# Refining a nanobody against Bacteroidales acylphosphatase

The target is acylphosphatase from Bacteroidales: MKSVAITVKGRVQGVGYRFFILRHAKELGVKGFVKNLTNGDVYIEATGTPEQIDTLVKHCWSGPISSIVKEVIVEDSPNAHSSLFAIIS

The starting nanobody, numbered sequentially along its chain: EVQLVESGGGVVQPGGSLRLSCAASGFTFRYTSMYWYRQAAGIERELIATIDPFSNTKYVDSVKGRFTISRDNSENTMYLQMNSLRAEDTGLYYCARSGAGPDGAHYWGQGTLVTVSS

The two are predicted to dock like this:
Amino acid sequence: MKSVAITVKGRVQGVGYRFFILRHAKELGVKGFVKNLTNGDVYIEATGTPEQIDTLVKHCWSGPISSIVKEVIVEDSPNAHSSLFAIIS
Amino acid sequence: EVQLVESGGGVVQPGGSLRLSCAASGFTFRYTSMYWYRQAAGIERELIATIDPFSNTKYVDSVKGRFTISRDNSENTMYLQMNSLRAEDTGLYYCARSGAGPDGAHYWGQGTLVTVSS
């Protein structure tokens, strides 16, 4: 199991991005959360197998059709998650 | 800990070529967009090339067609092939990655010096 913190920059709020990530995280079985940050970024914490995390990161770069993803920053995280993936505030 | 180590700089004549390397450690390189910057004396660092995890690249106009950024995810290494070098290309060359968080502060290497003697 691997835990990561992900910051997504670009036109990523108000475009369905968090629901896009929620859907894919649930399909993969990844635990954690996604939220909007006040600076316009989307922030994710996720726990899963290395393969599940690799796939989630690819989805972060893709985003939904109305988004523009300029950067995805991934760092290791000490915060392990076991709860079903959720959008939080 | 994030570490970035540049190498391959040196002295070259105008029209010559150099290949720079950036060895990365302390993070998952294959997920990470990487950057080359350069800094001439008395000038702020200038972004010159970017490469994302899928090898999509962008260049500033002054280096397009002469410089090529590339990456080898299996070796955690980024490269800058510099051809047709000019005196104006002289400077310190830094590899970088962005940090997480609202500041977006970069992680930097120590730089490698390129001198184009003219």

All structures and effects on binding here are computed predictions, plausible but not measured.

## Trial 1

Would changing the binder's Arg30 to Asn, Asp52 to Leu and Pro102 to Asn help or hurt the interaction?

Result: Hurt, and badly, by prediction. In the starting design, Arg30 forms a salt bridge with target Asp54, though it also lies near the like-charged target Lys2. Asp52 and Pro102 only graze target Trp61 and Asn39, respectively. The variant cannot be placed reliably on the target, and no single substitution can be blamed. The starting design remains the reference, the best so far.

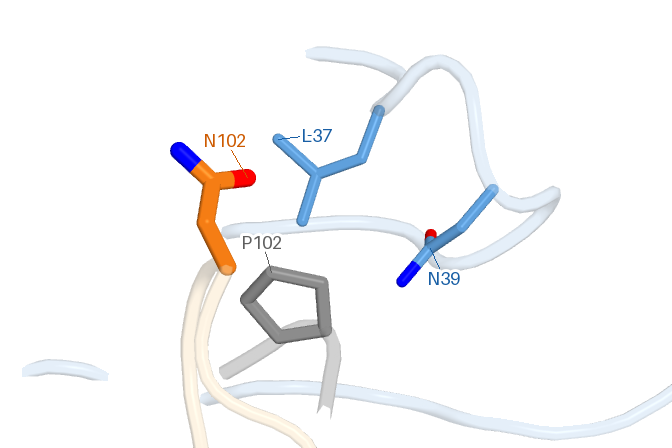
Pro102 to Asn near target Leu37 and Asn39, with the old side chain gray, the new one orange and target residues blue. In every panel, a dashed line is a polar contact in that particular model; the text follows the consensus of the predictions, so the two can differ.

## Trial 2

Would one anticipate weaker predicted binding than the reference with Ser98 to Trp, in CDR3?

Result: Yes, weaker binding is predicted. The small serine rests against target Ile73, whereas the tryptophan variant has no dependable bound structure. The large indole ring may be hard to accommodate against this target strand.

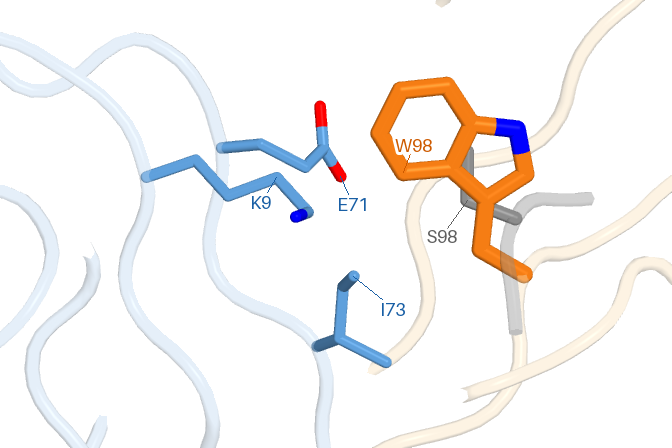
Ser98 to Trp near target Lys9, Glu71 and Ile73.

## Trial 3

Should Thr32 to Leu, in CDR1, go into the affinity-maturation round?

Result: Yes; it is predicted to boost binding. Threonine makes no lasting contact, while the longer leucine just reaches target Val72, Ile73 and Val74, a nonpolar stretch that probably suits it. The backbones of binder Tyr31 and Gly101 gain hydrogen bonds to target Trp61 and Lys9, respectively, although binder Ala100 and Tyr107 let go of target Glu75. Leu32 joins the reference.

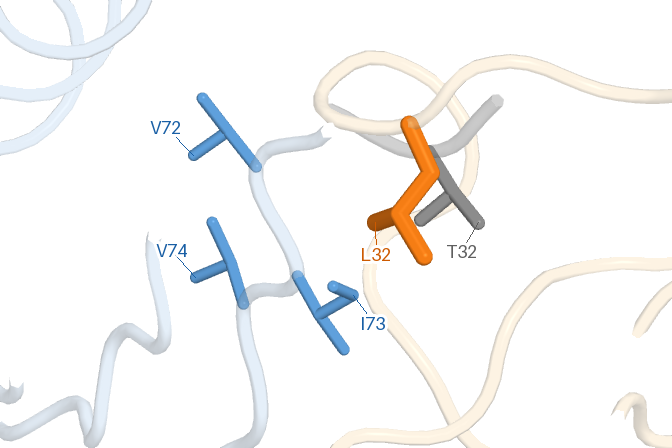
Thr32 to Leu beside target Val72, Ile73 and Val74.

## Trial 4

Would Pro102 to Glu, in CDR3, help or hurt the interaction?

Result: Neither, really, in the prediction. Proline brushes target Lys9 and Asn39; glutamate brushes only Asn39 and forms no salt bridge with the lysine. Binder Gly101 loses its hydrogen bond to that lysine at little apparent cost. The reference keeps Pro102.

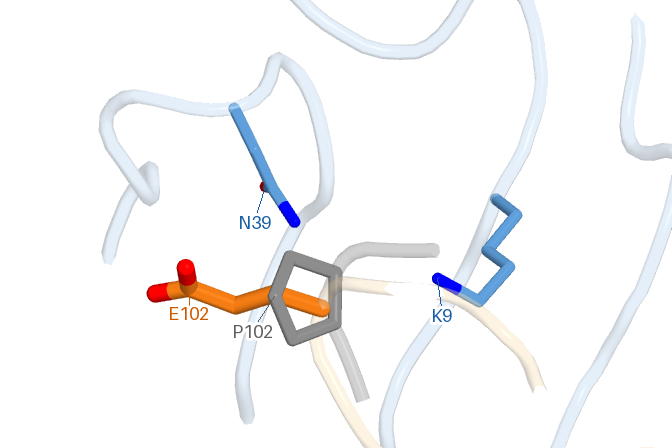
Pro102 to Glu near target Lys9 and Asn39.

## Trial 5

Would weaker binding be expected with Ser98 to Pro, Gly99 to Ala and His106 to Phe, all in CDR3?

Result: No; better binding is predicted. The contacts do not explain why. Pro98 lies against target Glu71 and Ile73 as serine does, Ala99 only skims Ile73, and position 106 stays off the target. Binder Ala100 even loses its packing against that isoleucine. Proline and alanine restrict backbone motion and may steady the loop, but their contributions cannot be separated. All three substitutions are carried forward.

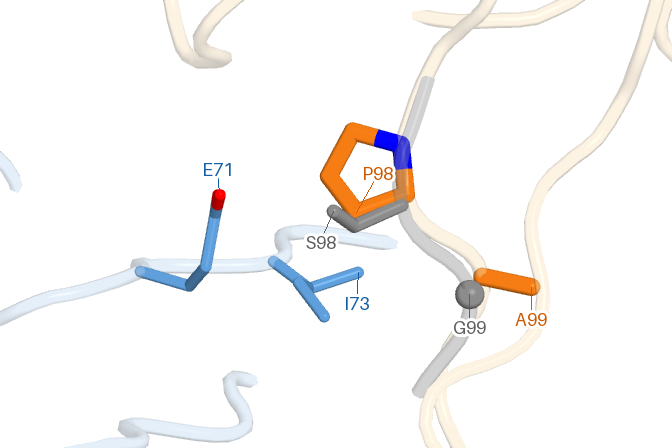
Ser98 to Pro and Gly99 to Ala beside target Glu71 and Ile73.

## Trial 6

Should Leu32 to Phe, in CDR1, go into the affinity-maturation round?

Result: Yes; modelled binding improves. Where leucine only grazes the strand, phenylalanine packs against target Ile73 and Val74, its broad ring probably covering more nonpolar surface. Binder Tyr35 now leans on target Glu71, and binder Asp103 gains a salt bridge with target Lys9, though it also nears the like-charged target Asp41. Phe32 enters the reference.

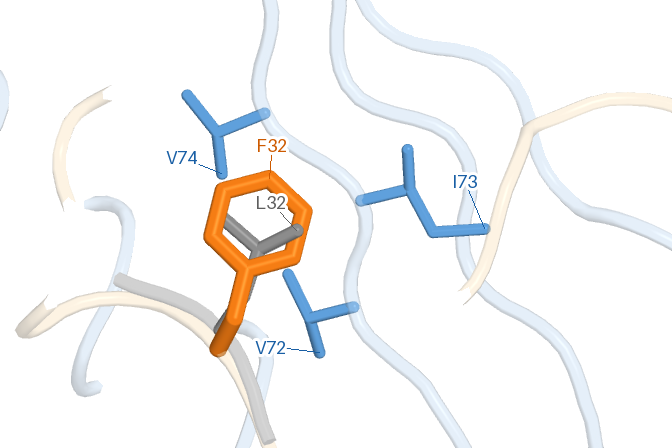
Leu32 to Phe beside target Val72, Ile73 and Val74.

## Trial 7

Would Ser33 to Ala, in CDR1, help or hurt the interaction?

Result: Neither; predicted binding is about the same. Serine lightly touches target Trp61 and Glu71, while alanine settles against the tryptophan. Binder Asp103 loses both its salt bridge and its unfavorable neighboring charge, so gains and losses may cancel. Ser33 stays.

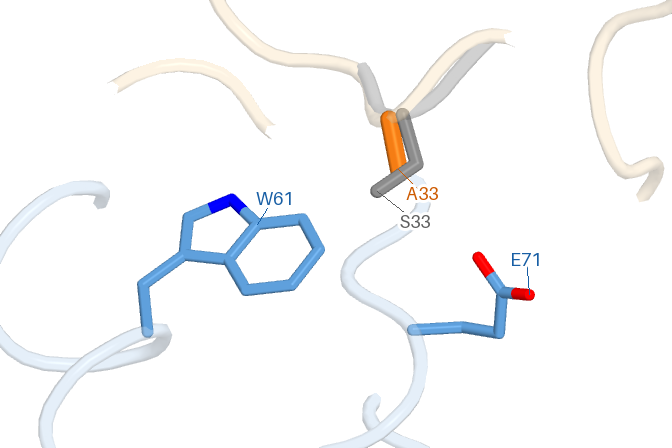
Ser33 to Ala near target Trp61 and Glu71.

## Trial 8

Would the binder's Pro98 to Trp variant be expected to bind less well than the reference?

Result: Yes, much weaker binding is predicted. Tryptophan keeps proline's packing against target Glu71 and Ile73 and even adds a hydrogen bond to the glutamate. However, binder Tyr35 no longer packs there, and binder Asp103 loses its salt bridge. The bulky ring may unsettle its surroundings by more than a hydrogen bond can repay.

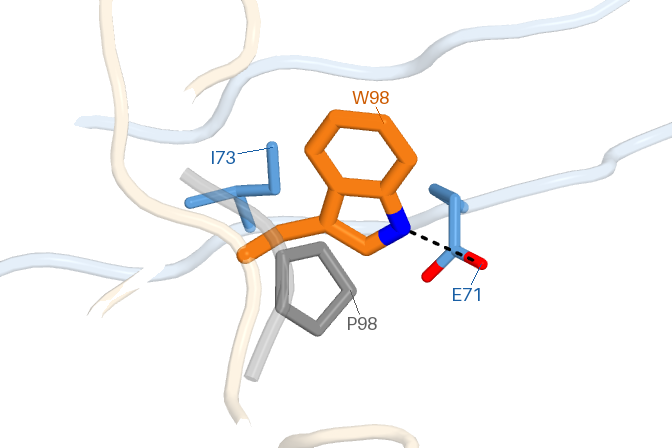
Pro98 to Trp beside target Glu71 and Ile73.

## Trial 9

Should Gly104 to Asn, in CDR3, go into the affinity-maturation round?

Result: Optional; computed binding seems unaffected. Glycine has no stable contact, whereas asparagine hydrogen-bonds to target Lys9, and binder Pro102 now rests on target Asn39. Binder Asp103 loses its salt bridge to the same lysine, which in effect trades one partner for another. The reference keeps Gly104.

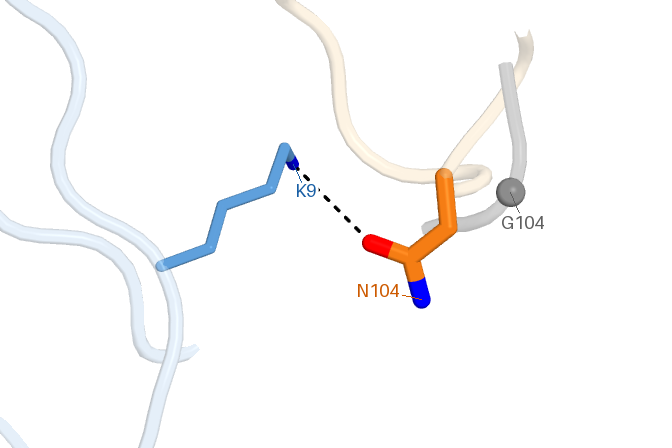
Gly104 to Asn near target Lys9.

## Trial 10

Would Phe32 to Thr, restoring the binder's original residue, help or hurt the interaction?

Result: Hurt, according to the prediction. Threonine does not replace the ring's packing against target Ile73 and Val74. Binder Tyr31 also loses its backbone hydrogen bond to target Trp61, and a new bond from binder Ser33 to target Glu71 apparently fails to compensate. This supports a large nonpolar side chain at position 32.

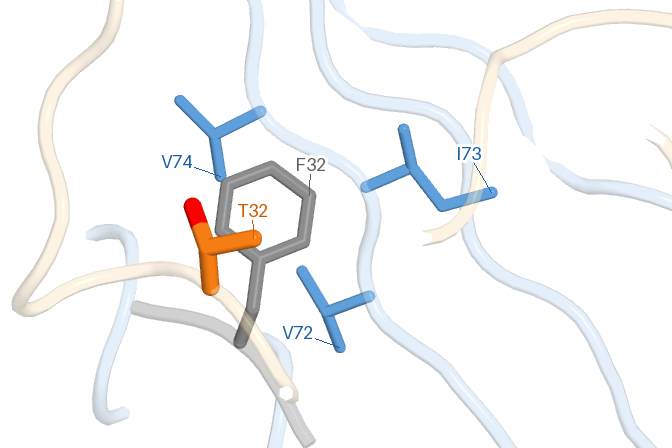
Phe32 to Thr beside target Val72, Ile73 and Val74.

## Trial 11

Would the binder's Pro98 to Val variant be predicted to bind less well than the reference?

Result: Yes, weaker binding is expected. Valine is close to proline in size and also sits against target Glu71 and Ile73, yet binder Tyr35 loses its packing and binder Asp103 its salt bridge. Proline's value may therefore lie in how its ring constrains the loop backbone.

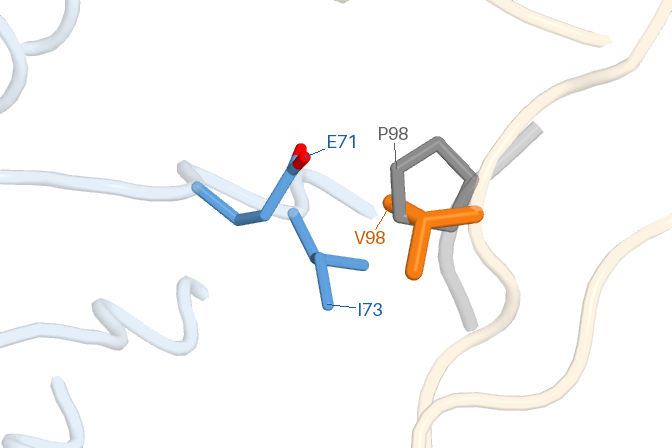
Pro98 to Val beside target Glu71 and Ile73.

## Trial 12

Should Arg30 to Ser, Phe32 to Asn and Ser33 to Arg, all in CDR1, go into the affinity-maturation round?

Result: No; together they are predicted to undermine binding. Ser30 gives up the salt bridge with target Asp54, and Asn32 exchanges nonpolar packing for a hydrogen bond to the backbone of target Val74. Arg33 lies along target Trp61 and pairs with the charge of target Glu71, while CDR3 loses both bonds to target Lys9. The new contacts seem not to repay the losses, though the blame cannot be divided.

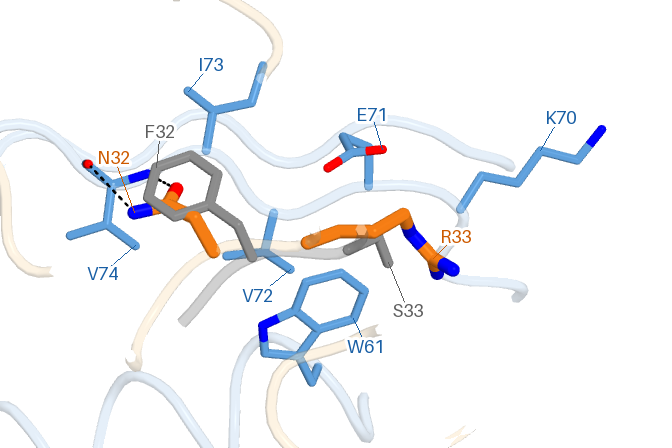
Phe32 to Asn and Ser33 to Arg near target Trp61 and the stretch from Lys70 to Val74.

## Trial 13

Would Ala100 to Lys, in CDR3, help or hurt the interaction?

Result: Hurt, with a large predicted loss. Alanine only skims target Thr7 and Ile73. Lysine forms a salt bridge with target Glu71, but the one between binder Arg97 and target Glu75 disappears. Accommodating the long side chain may shift the binder into a poorer fit.

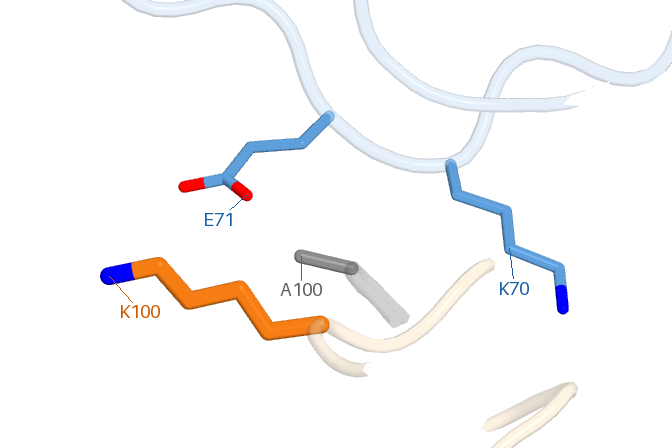
Ala100 to Lys near target Lys70 and Glu71, with the old binder laid onto the new pose.

## Trial 14

Would weaker binding be expected after changing the binder's Phe32 to Tyr, Lys58 to Phe and Pro98 to Arg?

Result: Yes, far weaker binding is predicted. In the reference, Phe32 and Pro98 together cover target Glu71, Ile73 and Val74, while Lys58 in CDR2 makes no persistent contact. No trustworthy bound arrangement emerges for the variant. Disturbing two packing positions is a plausible cause, but none of these substitutions is tested alone.

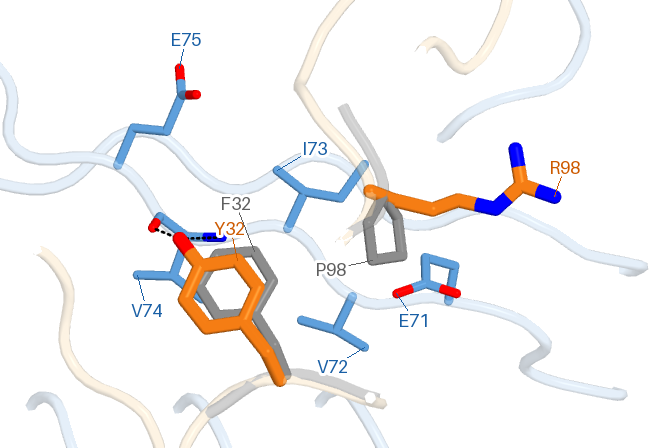
Phe32 to Tyr and Pro98 to Arg along the target strand from Glu71 to Glu75.

## Trial 15

Should Tyr31 to His, in CDR1, go into the affinity-maturation round?

Result: No; it is predicted to undermine binding severely. Tyrosine packs against Asp54 and Val57 on the target's helix and Val74 on its strand, and hydrogen-bonds to the aspartate. Histidine keeps that bond and both valine contacts, but loses the packing against the aspartate and the backbone bond to target Trp61. Binder Asp103 also loses its salt bridge. The smaller, more polar ring probably fills this site less well.

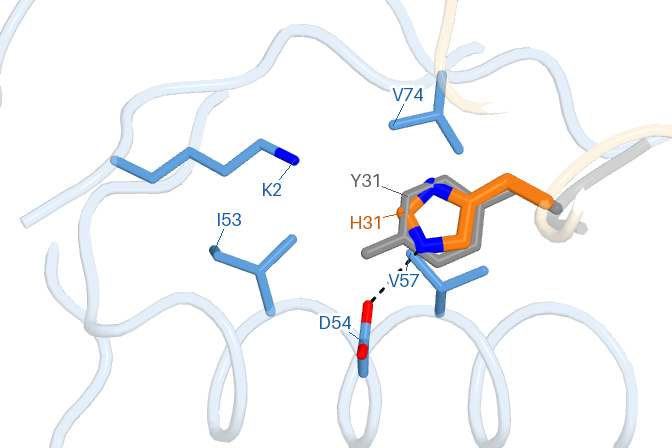
Tyr31 to His among target Lys2, Ile53, Asp54, Val57 and Val74.

## Trial 16

Would Ala100 to Glu, in CDR3, help or hurt the interaction?

Result: Hurt; predicted binding falls sharply. Alanine sits lightly by target Thr7 and Ile73, while the variant's placement is too uncertain to read contacts from. Repulsion from target Glu75 is possible, but lysine also fares badly here, so size may matter more than charge.

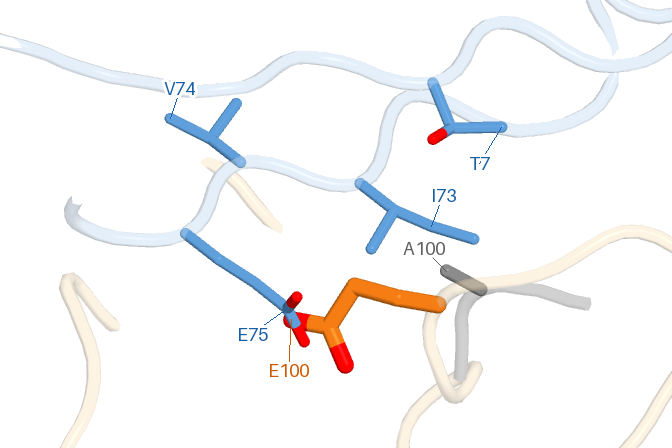
Ala100 to Glu near target Thr7, Ile73, Val74 and Glu75, with the variant laid onto the earlier design's pose.

## Trial 17

Would one anticipate weaker predicted binding after changing the binder's Phe32 to Val, Pro98 to Phe and Ala99 to Asp?

Result: Yes, much weaker binding is expected. The substitutions shrink one side chain that rests on target Ile73, enlarge another, and put a charge where alanine grazes target Lys9 and Ile73. Any of these could contribute, and without a reliable model of the complex the cause stays open.

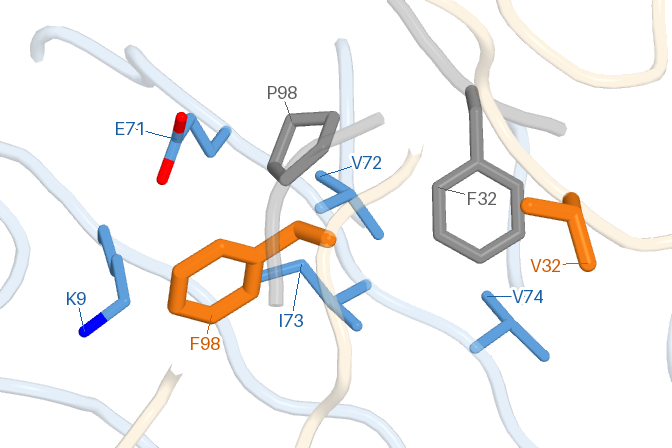
Pro98 to Phe and Phe32 to Val near target Lys9 and the strand from Glu71 to Val74.

## Trial 18

Should Ala100 to Tyr, in CDR3, go into the affinity-maturation round?

Result: No; modelled binding suffers greatly. Tyrosine replaces alanine's light touch with packing against target Thr7 and Tyr43. Yet binder Gly101 and Asp103 both lose their bonds to target Lys9, and binder Tyr35 stops packing against target Glu71. Positive, negative and aromatic replacements all fare poorly, suggesting that the loop needs a small residue here.

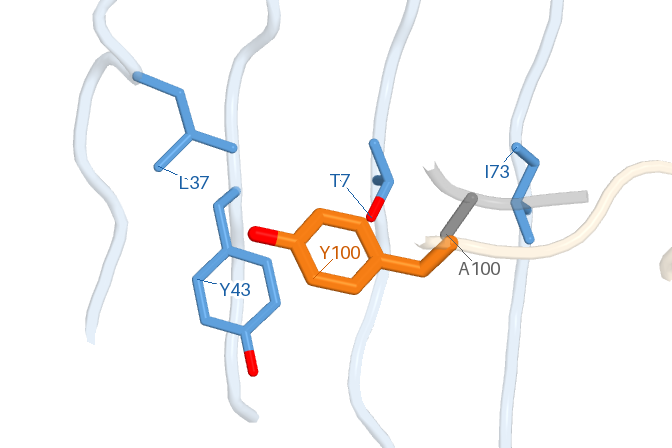
Ala100 to Tyr among target Thr7, Leu37, Tyr43 and Ile73.

## Trial 19

Would Tyr31 to Thr, in CDR1, help or hurt the interaction?

Result: Hurt, by a wide predicted margin. The variant finds no convincing position on the target. Threonine retains a hydroxyl group but is probably too short to span target Asp54, Val57 and Val74 as tyrosine does. The reference keeps Tyr31.

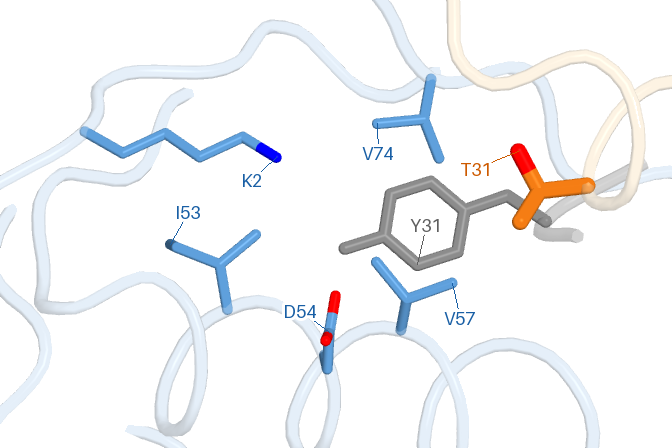
Tyr31 to Thr among target Lys2, Ile53, Asp54, Val57 and Val74.

## What this target wants from a binder

The best design comes from trial 6 and is predicted to bind far better than the starting nanobody. It carries Thr32 to Phe, Ser98 to Pro, Gly99 to Ala and His106 to Phe.

Its sequence is: EVQLVESGGGVVQPGGSLRLSCAASGFTFRYFSMYWYRQAAGIERELIATIDPFSNTKYVDSVKGRFTISRDNSENTMYLQMNSLRAEDTGLYYCARPAAGPDGAFYWGQGTLVTVSS

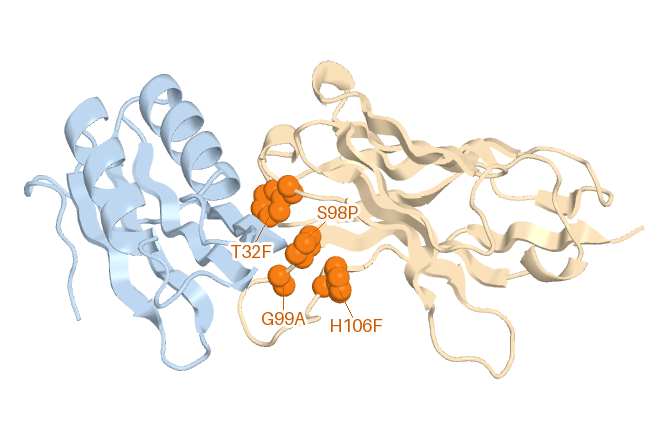
The final complex, with the target pale blue, the binder pale orange and side chains that differ from the start as orange spheres.

The predictions favor two aromatic residues in CDR1: Tyr31 spanning the target's helix and strand, and Phe32 covering target Ile73 and Val74. In CDR2, Pro53 and Phe54 rest against target Trp61, though neither is varied. In CDR3, the predictions favor proline at 98, against target Glu71 and Ile73, and a small alanine at 100.

Polar contacts surround this core. Binder Arg30, Arg97 and Asp103 form salt bridges with target Asp54, Glu75 and Lys9, respectively, and binder Tyr35 hydrogen-bonds to target Glu71. Binder positions 33, 102 and 104 each tolerate the one substitution tested there alone.

The predictions argue against smaller or more polar residues at binder positions 31 and 32, against replacing Pro98, and against long or bulky side chains at 100. They favor preserving the overall fit over adding a hydrogen bond or salt bridge that displaces existing contacts.